# Fitting a nanobody to a J domain-containing protein

The surface this nanobody covers is a patch of helices and short loops on a J domain-containing protein from Sphingomonadaceae. Leucines give the patch a nonpolar character, lysines and arginines lie among them, and a glycine-rich loop offers exposed backbone.

Target sequence: MIKLIFFGALLYALYYYGKRYIAVPGTMGKSEAAKLLGLSSDASSYAVIDAHRRLITKVHPDAGGSVELASRINQARDVMLRP

Starting nanobody: QVQLVESGGGLVQAGGSLRLSCAASGNTYGILIMGWYRQTPGSQRELVATIDYADSNYAGNTNYVDSVKGRFTISGDNAKNTVYLQMSSLKPEDTAVYYCNLLKPDPGGSGYYDYWGQGTQVTVSS

The two are predicted to dock like this:
Amino acid sequence: MIKLIFFGALLYALYYYGKRYIAVPGTMGKSEAAKLLGLSSDASSYAVIDAHRRLITKVHPDAGGSVELASRINQARDVMLRP
Amino acid sequence: QVQLVESGGGLVQAGGSLRLSCAASGNTYGILIMGWYRQTPGSQRELVATIDYADSNYAGNTNYVDSVKGRFTISGDNAKNTVYLQMSSLKPEDTAVYYCNLLKPDPGGSGYYDYWGQGTQVTVSS
């Protein structure tokens, strides 16, 4: 009886954290991604990669940013690079 | 072009409080991080407190140097163009020039991201 309750609580915690991580990043449009990187929506792949490289070092927690901000900047790069 | 104007510095006795303000003007769209650094003569400028805007609709995450945790509080306004530093339980070691800093993408995509104010003096007497 107690073992089933413990496993149920563990599975709920795993589900809760999994759902939370899956849902944390909102869907980012190309316009928002371009704004975050300081680019036009039709920027070249080279410009996207260059802007991301220059910005990512400045938004890490060690530089005064956060994991959340760095994640959004990475997402912006990925959105801008999609075909 | 972004201009930063600091205010609120001055002379205060140890144990006292000050509130610093930094207002950004000009092209302030897309600000990612605002914060405060401090510097004494002959030393490197050190981070004091930052606030980031990881979520465009909320006040973001804060970061503090260990020596000010529990004493200083950084906050921003809803427009994300003004940041405040509430300084409490001030110590003589907190005496420095305090600089406002702002990080945003360059509108032209050139990679220039840091803007600095001219600084405001904070002096804490023993």

All structures here are models, and every effect on binding is computed from them rather than measured. Residues are numbered sequentially along each chain, without an antibody numbering scheme. Substitutions are always in the binder, and each variant is built on and compared with the template, the best design so far.

## CDR3 and its neighboring loops

What happens if we combine L to V at position 32, Y to E at position 53, P to E at position 105 and G to T at position 111? The variant is predicted to bind far worse. In the template, L32 of CDR1 rests on target L55 and L69, and P105 of CDR3 covers target L36, L37 and G38. The other two positions make little contact. A shorter side chain and a new charge may both suit those leucines poorly, but the variant has no reliable pose to inspect.

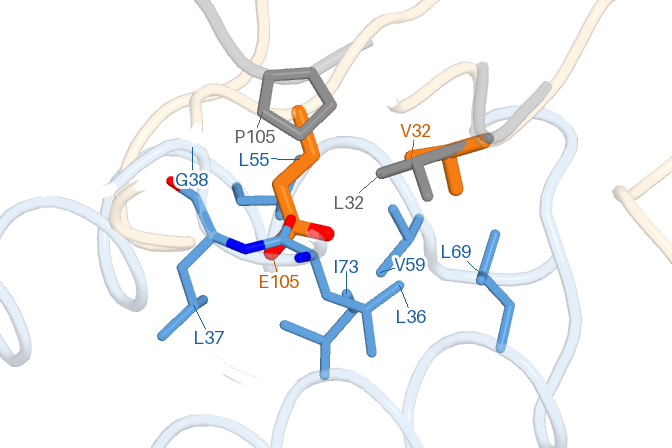
L to V at position 32 and P to E at position 105 are overlaid on the template pose near target L36, L37, L55 and L69, with old side chains gray, new ones orange and target residues blue. The close-ups each come from a single predicted structure, whose polar contacts are dashed; the text follows the consensus of the predictions, so the two can differ.

How about Y to M at position 53, P to Q at position 105, G to Y at position 109 and Y to E at position 113? This is a predicted loss. It replaces both the proline ring and the glycine whose backbone hydrogen-bonds to target G38, while positions 53 and 113 have no steady partner to lose. With the new pose uncertain, the cause stays open.

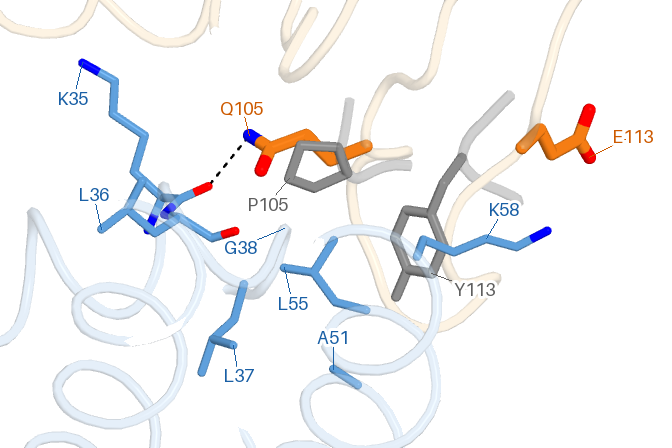
P to Q at position 105 and Y to E at position 113 appear with target L36, L37, G38 and K58.

Suppose we take L to M at position 32, P to M at position 105, G to S at position 109 and Y to S at position 113? Together they are computed to be strongly unfavorable, and no convincing complex forms. Methionine keeps positions 32 and 105 nonpolar, so shape or rigidity may matter against the target's leucines, though the serines could also be responsible.

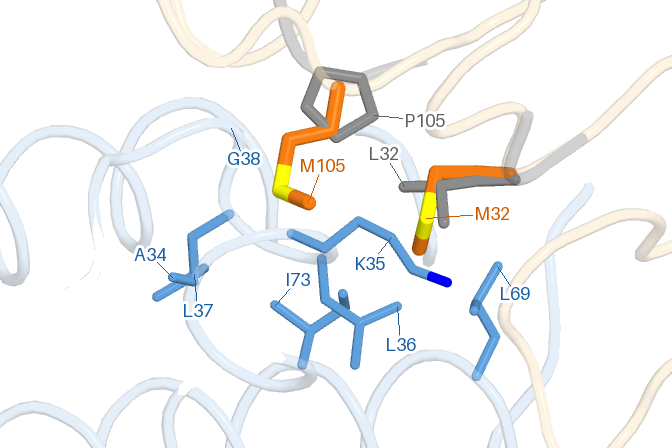
L to M at position 32 and P to M at position 105 are overlaid near target L36, L37 and L69.

## CDR2 and the edges of the site

What follows from Y to D at position 29, A to Y at position 54, S to L at position 110 and Y to M at position 113? The set is predicted to be harmless but no real help, so the template stays. Position 29 loses its hydrogen bond and packing with target K35, and binder P105 leaves target L37. In return, binder L110 makes a backbone hydrogen bond to target G38, and binder N63 meets target G64. Tyrosine at 54 keeps alanine's contacts with target E68, L69 and R72. The gains and losses may simply cancel.

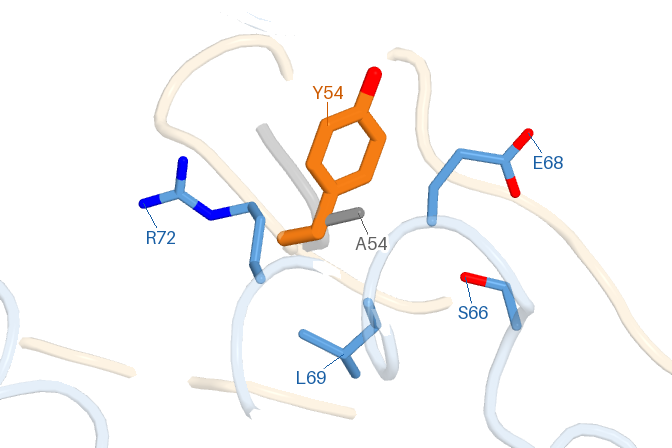
A to Y at position 54 is shown with target S66, E68, L69 and R72.

And D to Y at position 55, S to D at position 56, G to P at position 109 and D to Y at position 114? Here we have a large predicted gain, and all four pass into the new template. Where aspartate only grazes target R72, binder Y55 lies against A23, E68 and R72. Binder Y114 trades a salt bridge with target K58 for packing.

Aromatic rings can cover the hydrocarbon stems of long charged side chains, which plausibly explains the gain, although no substitution is isolated. It comes despite lost hydrogen bonds to target G38 and K35, and despite binder D56 approaching the like-charged target E32.

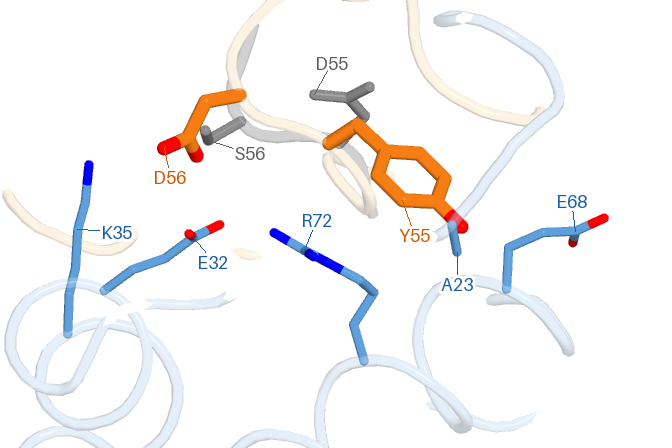
D to Y at position 55 and S to D at position 56 appear near target A23, E32, E68 and R72, with the old binder overlaid on the new pose.

## CDR1 and target K35

What does Y to T at position 29 do alone? It is predicted to diminish binding sharply. The template's ring leans on target K35, and threonine is probably too short to do so, though its placement is uncertain.

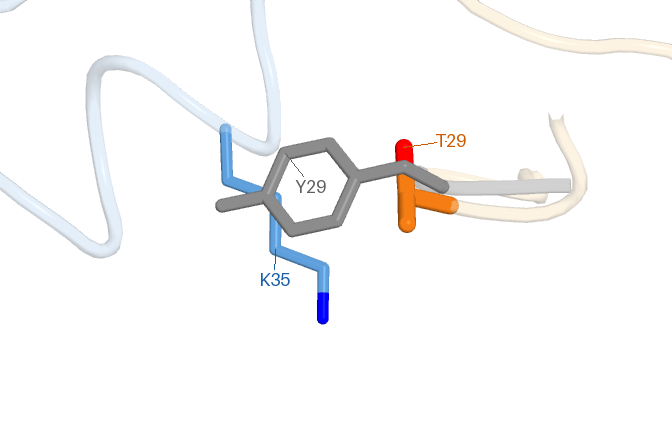
Y to T at position 29 is overlaid on the template pose beside target K35.

Next door, what of G to S at position 30? The predicted loss is large, with no dependable pose. Glycine only brushes target K35, so the contacts do not explain this. The loop may need a backbone shape that glycine adopts more easily.

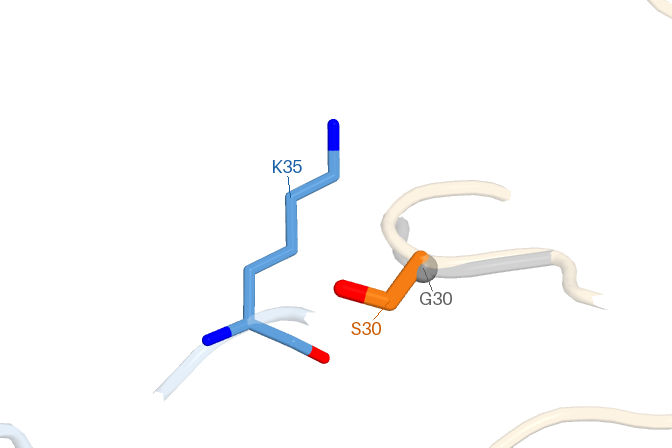
G to S at position 30 is overlaid on the template pose near target K35.

## Around target L55 and L69

How does the template respond to L to I at position 32, I to R at position 33, P to A at position 105 and Y to T at position 114? This variant is predicted to bind much worse and cannot be placed with confidence. Binder L32 and I33 normally share target L69, an awkward neighbor for arginine's charge. The smaller residues at 105 and 114 may also give up packing on target L37, G38 and K58.

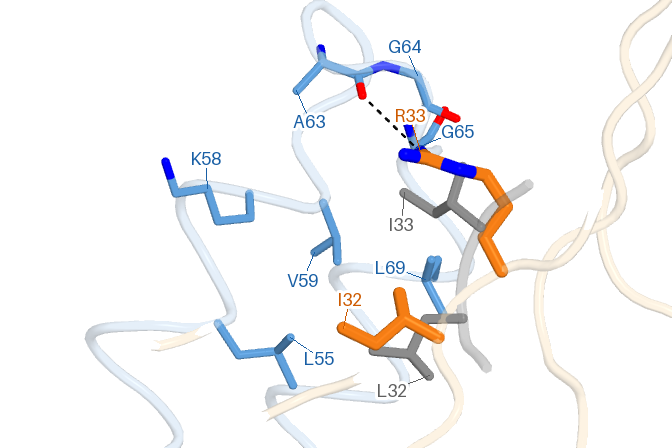
I to R at position 33 and L to I at position 32 are shown with target L55, V59, G64 and L69.

What would you expect from T to K at position 50, Y to E at position 55, Y to R at position 58 and Y to W at position 112? They are predicted to be very harmful. In the template, T50 hydrogen-bonds to the backbone of target G64, Y55 lies on target E68, and Y112 spans target A51, R54, L55 and K58. Lysine could break that bond, and glutamate could repel E68, but no trustworthy pose separates these possibilities.

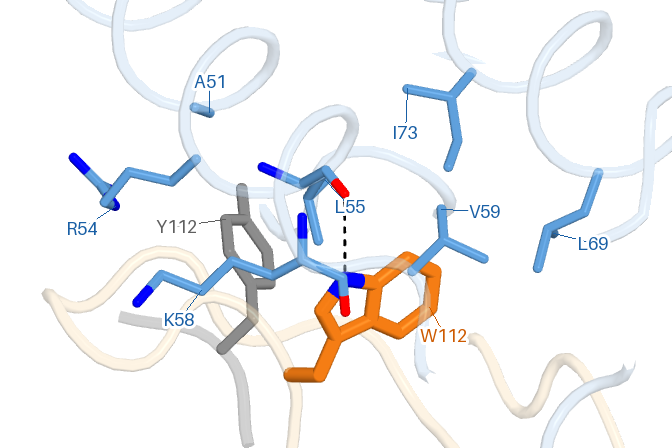
Y to W at position 112 is shown among target A51, R54, L55 and K58.

Where do L to S at position 32, Y to W at position 55, Y to D at position 58 and L to M at position 103 lead? They bring a large predicted loss and an unresolved pose. Small, polar serine is a likely poor match for target L55 and L69. However, the packing of position 55 on target E68 and R72, and of position 103 on K58, could also suffer.

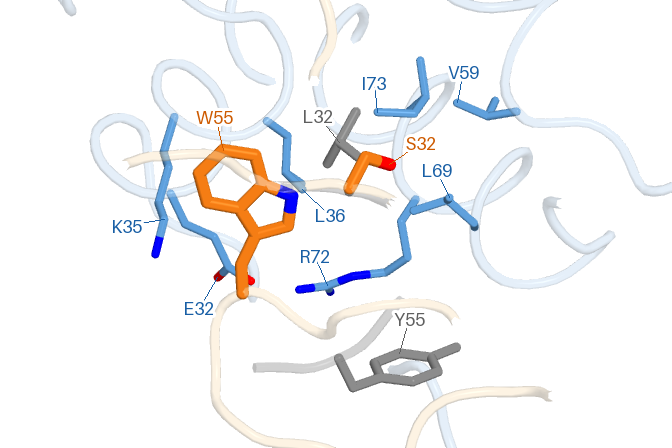
Y to W at position 55 and L to S at position 32 are overlaid near target V59, L69 and R72.

## The side chains of CDR1

What if we exchange rings, with Y to W at position 29? The exchange is computed to be highly unfavorable and yields no settled pose. Being aromatic is apparently not enough to replace tyrosine against target K35; the larger ring may not fit.

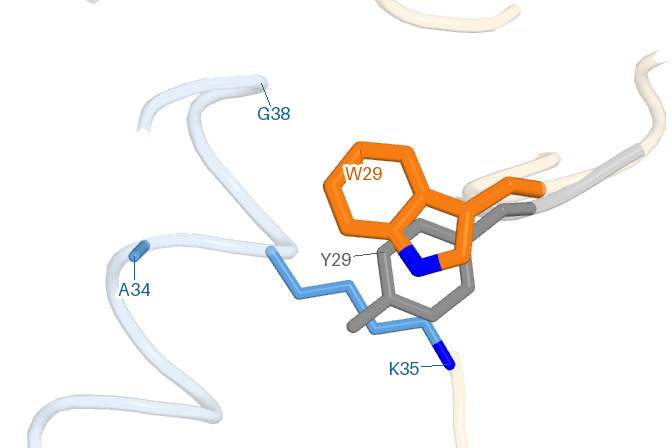
Y to W at position 29 appears with target A34, K35 and G38.

How does Y to Q at position 29 compare? It too is predicted to bind far worse, with no clear placement. Three single replacements now suggest that tyrosine's particular shape suits target K35 or supports the binder's loop. Yet aspartate is tolerated here alongside other substitutions in the starting design, so the preference may depend on context.

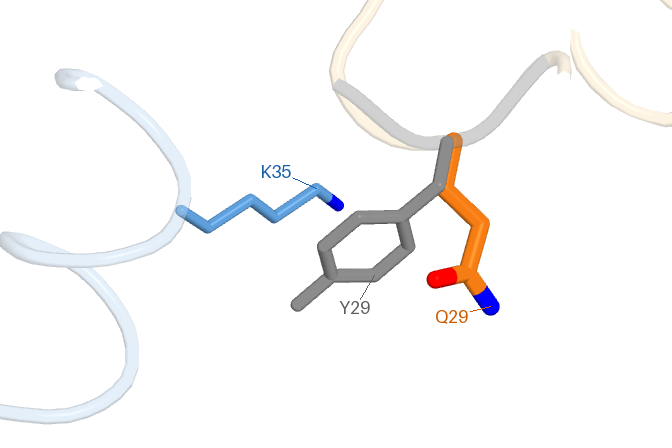
Y to Q at position 29 is overlaid on the template pose next to target K35.

And L to K at position 32? This is predicted to diminish binding greatly. No reliable complex emerges, but putting a charge against target L55 and L69 would cost it hydration without supplying a partner.

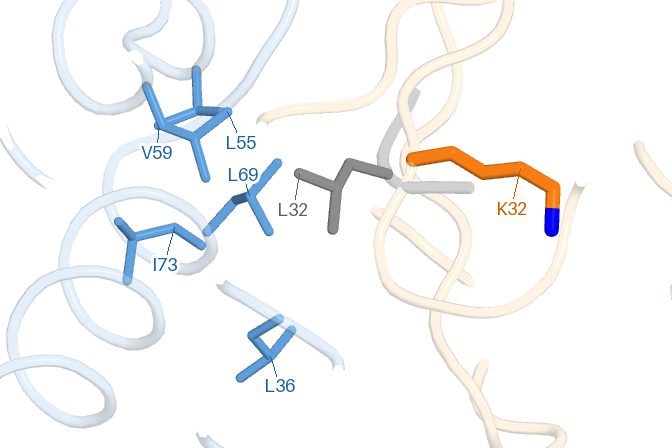
L to K at position 32 is overlaid among target L36, L55, V59, L69 and I73.

## CDR3 and the helix bearing target K58

What comes of Y to E at position 112? It is predicted to boost binding greatly, and E112 joins the template. Tyrosine's packing on target A51, R54, L55 and K58 disappears, along with its hydrogen bond to the L37 backbone, and glutamate finds no steady partner.

Elsewhere, binder P105 gains target L36 and L55, binder L32 leaves L55, and binder N63 moves its hydrogen bond from the backbone of target G65 to that of P61. Removing the ring may let CDR3 settle better, since glutamate's own contacts cannot explain the gain.

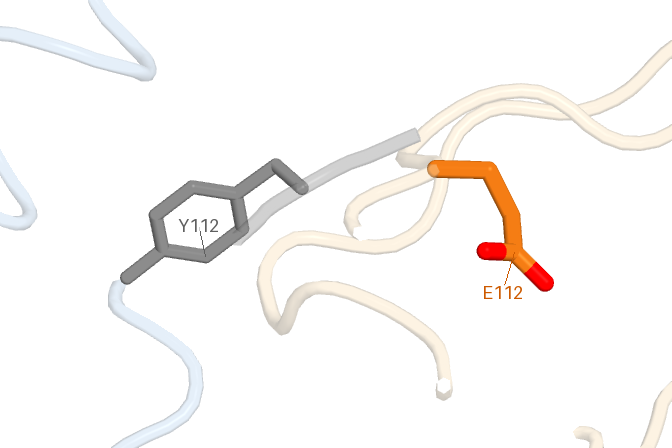
Y to E at position 112 is shown with the old binder overlaid on the new pose and no target residue close enough to draw.

What if I to L at position 33 accompanies three reversions, Y to D at position 55, P to G at position 109 and Y to D at position 114? The predicted loss is large. Position 55 lets go of target E68 and R72, position 33 slips from target L69 to G65, and contacts with target L36, G38 and P61 are lost elsewhere. Binder D114 regains its salt bridge to target K58, which apparently cannot make up the difference.

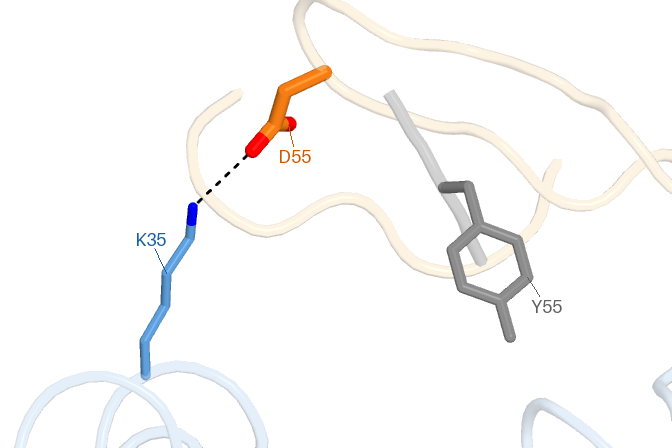
Y to D at position 55 appears with target K35, the old binder overlaid on the new pose.

How does Y to Q at position 114 fare alone? It is computed to be unfavorable. Tyrosine rests against target K58, whereas glutamine holds no lasting contact, which supports the idea that covering this lysine is useful.

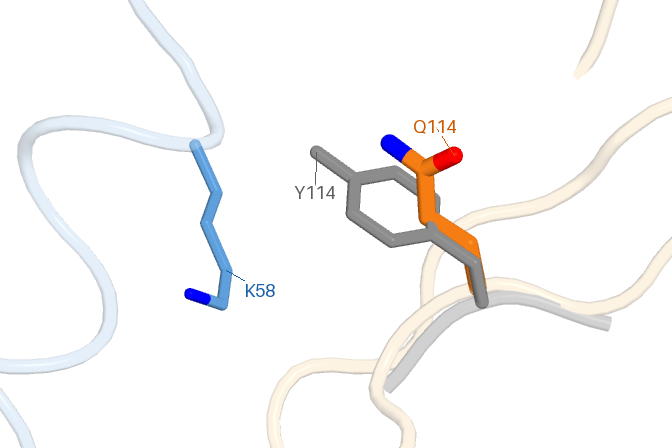
Y to Q at position 114 is shown with target K58.

Now what about Y to Q at position 114 together with A to Q at position 54, Y to L at position 58 and Y to I at position 113? The variant is predicted to bind far worse. Position 54 loses target L69 and its backbone hydrogen bond to target R72. In this template Y113 covers target R54, L55 and K58, and isoleucine misses L55. Binder Q114 does reach K58 this time, and new contacts form with target V59 and R54, but the losses seem to dominate.

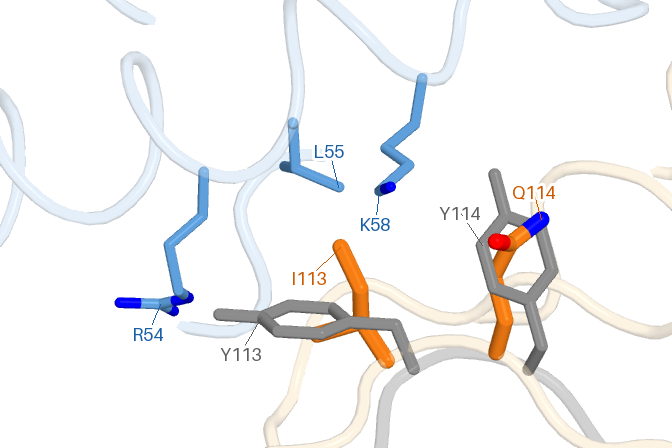
Y to I at position 113 and Y to Q at position 114 appear with target R54, L55 and K58.

What is the effect of K to N at position 104, P to E at position 105, Y to L at position 113 and Y to K at position 114? They are predicted to be severely harmful, leaving the pose undetermined. Glutamate replaces a proline nestled among three target leucines, and the new lysine would face the like-charged target K58. Either mismatch could contribute.

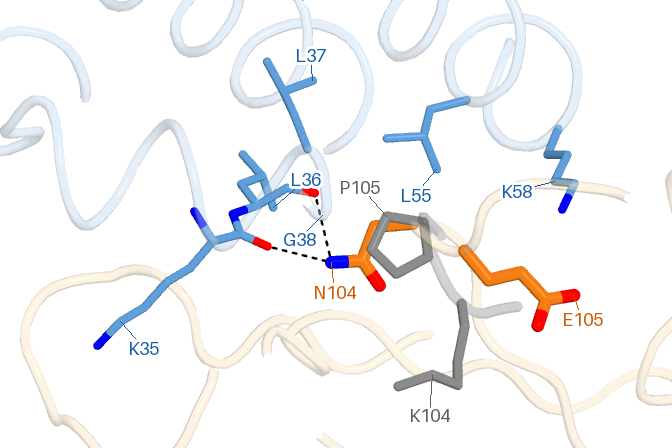
P to E at position 105 and K to N at position 104 appear with target L36, L37, G38 and L55.

## CDR2 and the target's glycine-rich loop

What do I to L at position 33, T to A at position 50, D to L at position 52 and A to L at position 54 produce? The result is a large predicted loss. Positions 50, 52 and 54 lose their hydrogen bonds to target G64, S66 and R72, respectively, and binder N63 loses its bond to target P61. Binder L33 only skims target L69. Although binder L52 packs against target E68 and L69, nonpolar contact seems a poor replacement for this polar network.

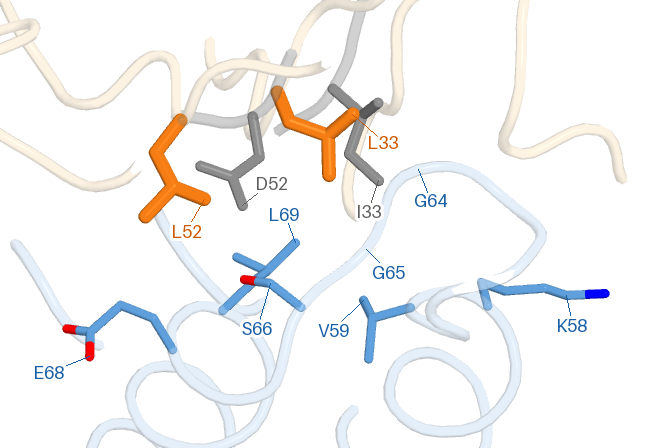
I to L at position 33 and D to L at position 52 are shown with target G64, S66, E68 and L69.

## The whole interface

The best design overall is predicted to bind far better than the start. It carries D to Y at position 55, S to D at position 56, G to P at position 109, Y to E at position 112 and D to Y at position 114.

Final sequence: QVQLVESGGGLVQAGGSLRLSCAASGNTYGILIMGWYRQTPGSQRELVATIDYAYDNYAGNTNYVDSVKGRFTISGDNAKNTVYLQMSSLKPEDTAVYYCNLLKPDPGPSGEYYYWGQGTQVTVSS

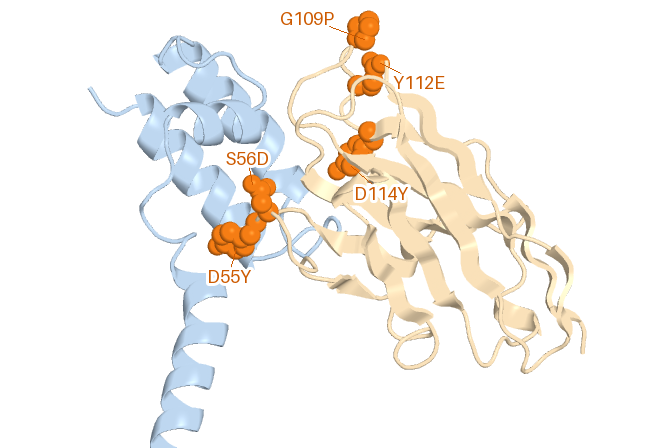
The final complex has the target in pale blue and the binder in pale orange, with side chains that differ from the start as orange spheres.

What, then, does this target want? The predictions favor nonpolar binder residues over its leucines: L32 and I33 on target L69, and P105 on target L36, L37 and L55. Around them, they favor tyrosines along long charged side chains, with binder Y29 on K35, Y55 on E68 and R72, Y113 on R54 and K58, and Y114 on K58. They also favor keeping the hydrogen bonds from binder T50, D52 and N63 to the glycine-rich loop, and from the backbone of binder A54 to target R72.

Single substitutions support Y29, G30, L32, E112 and Y114 in the binder; the other preferences are inferred from combinations. The predictions argue against placing charge on the leucine patch or trading the polar network for hydrophobic bulk. They also caution against keeping a ring merely because it touches the target, since at position 112 they prefer a glutamate with no steady contact at all.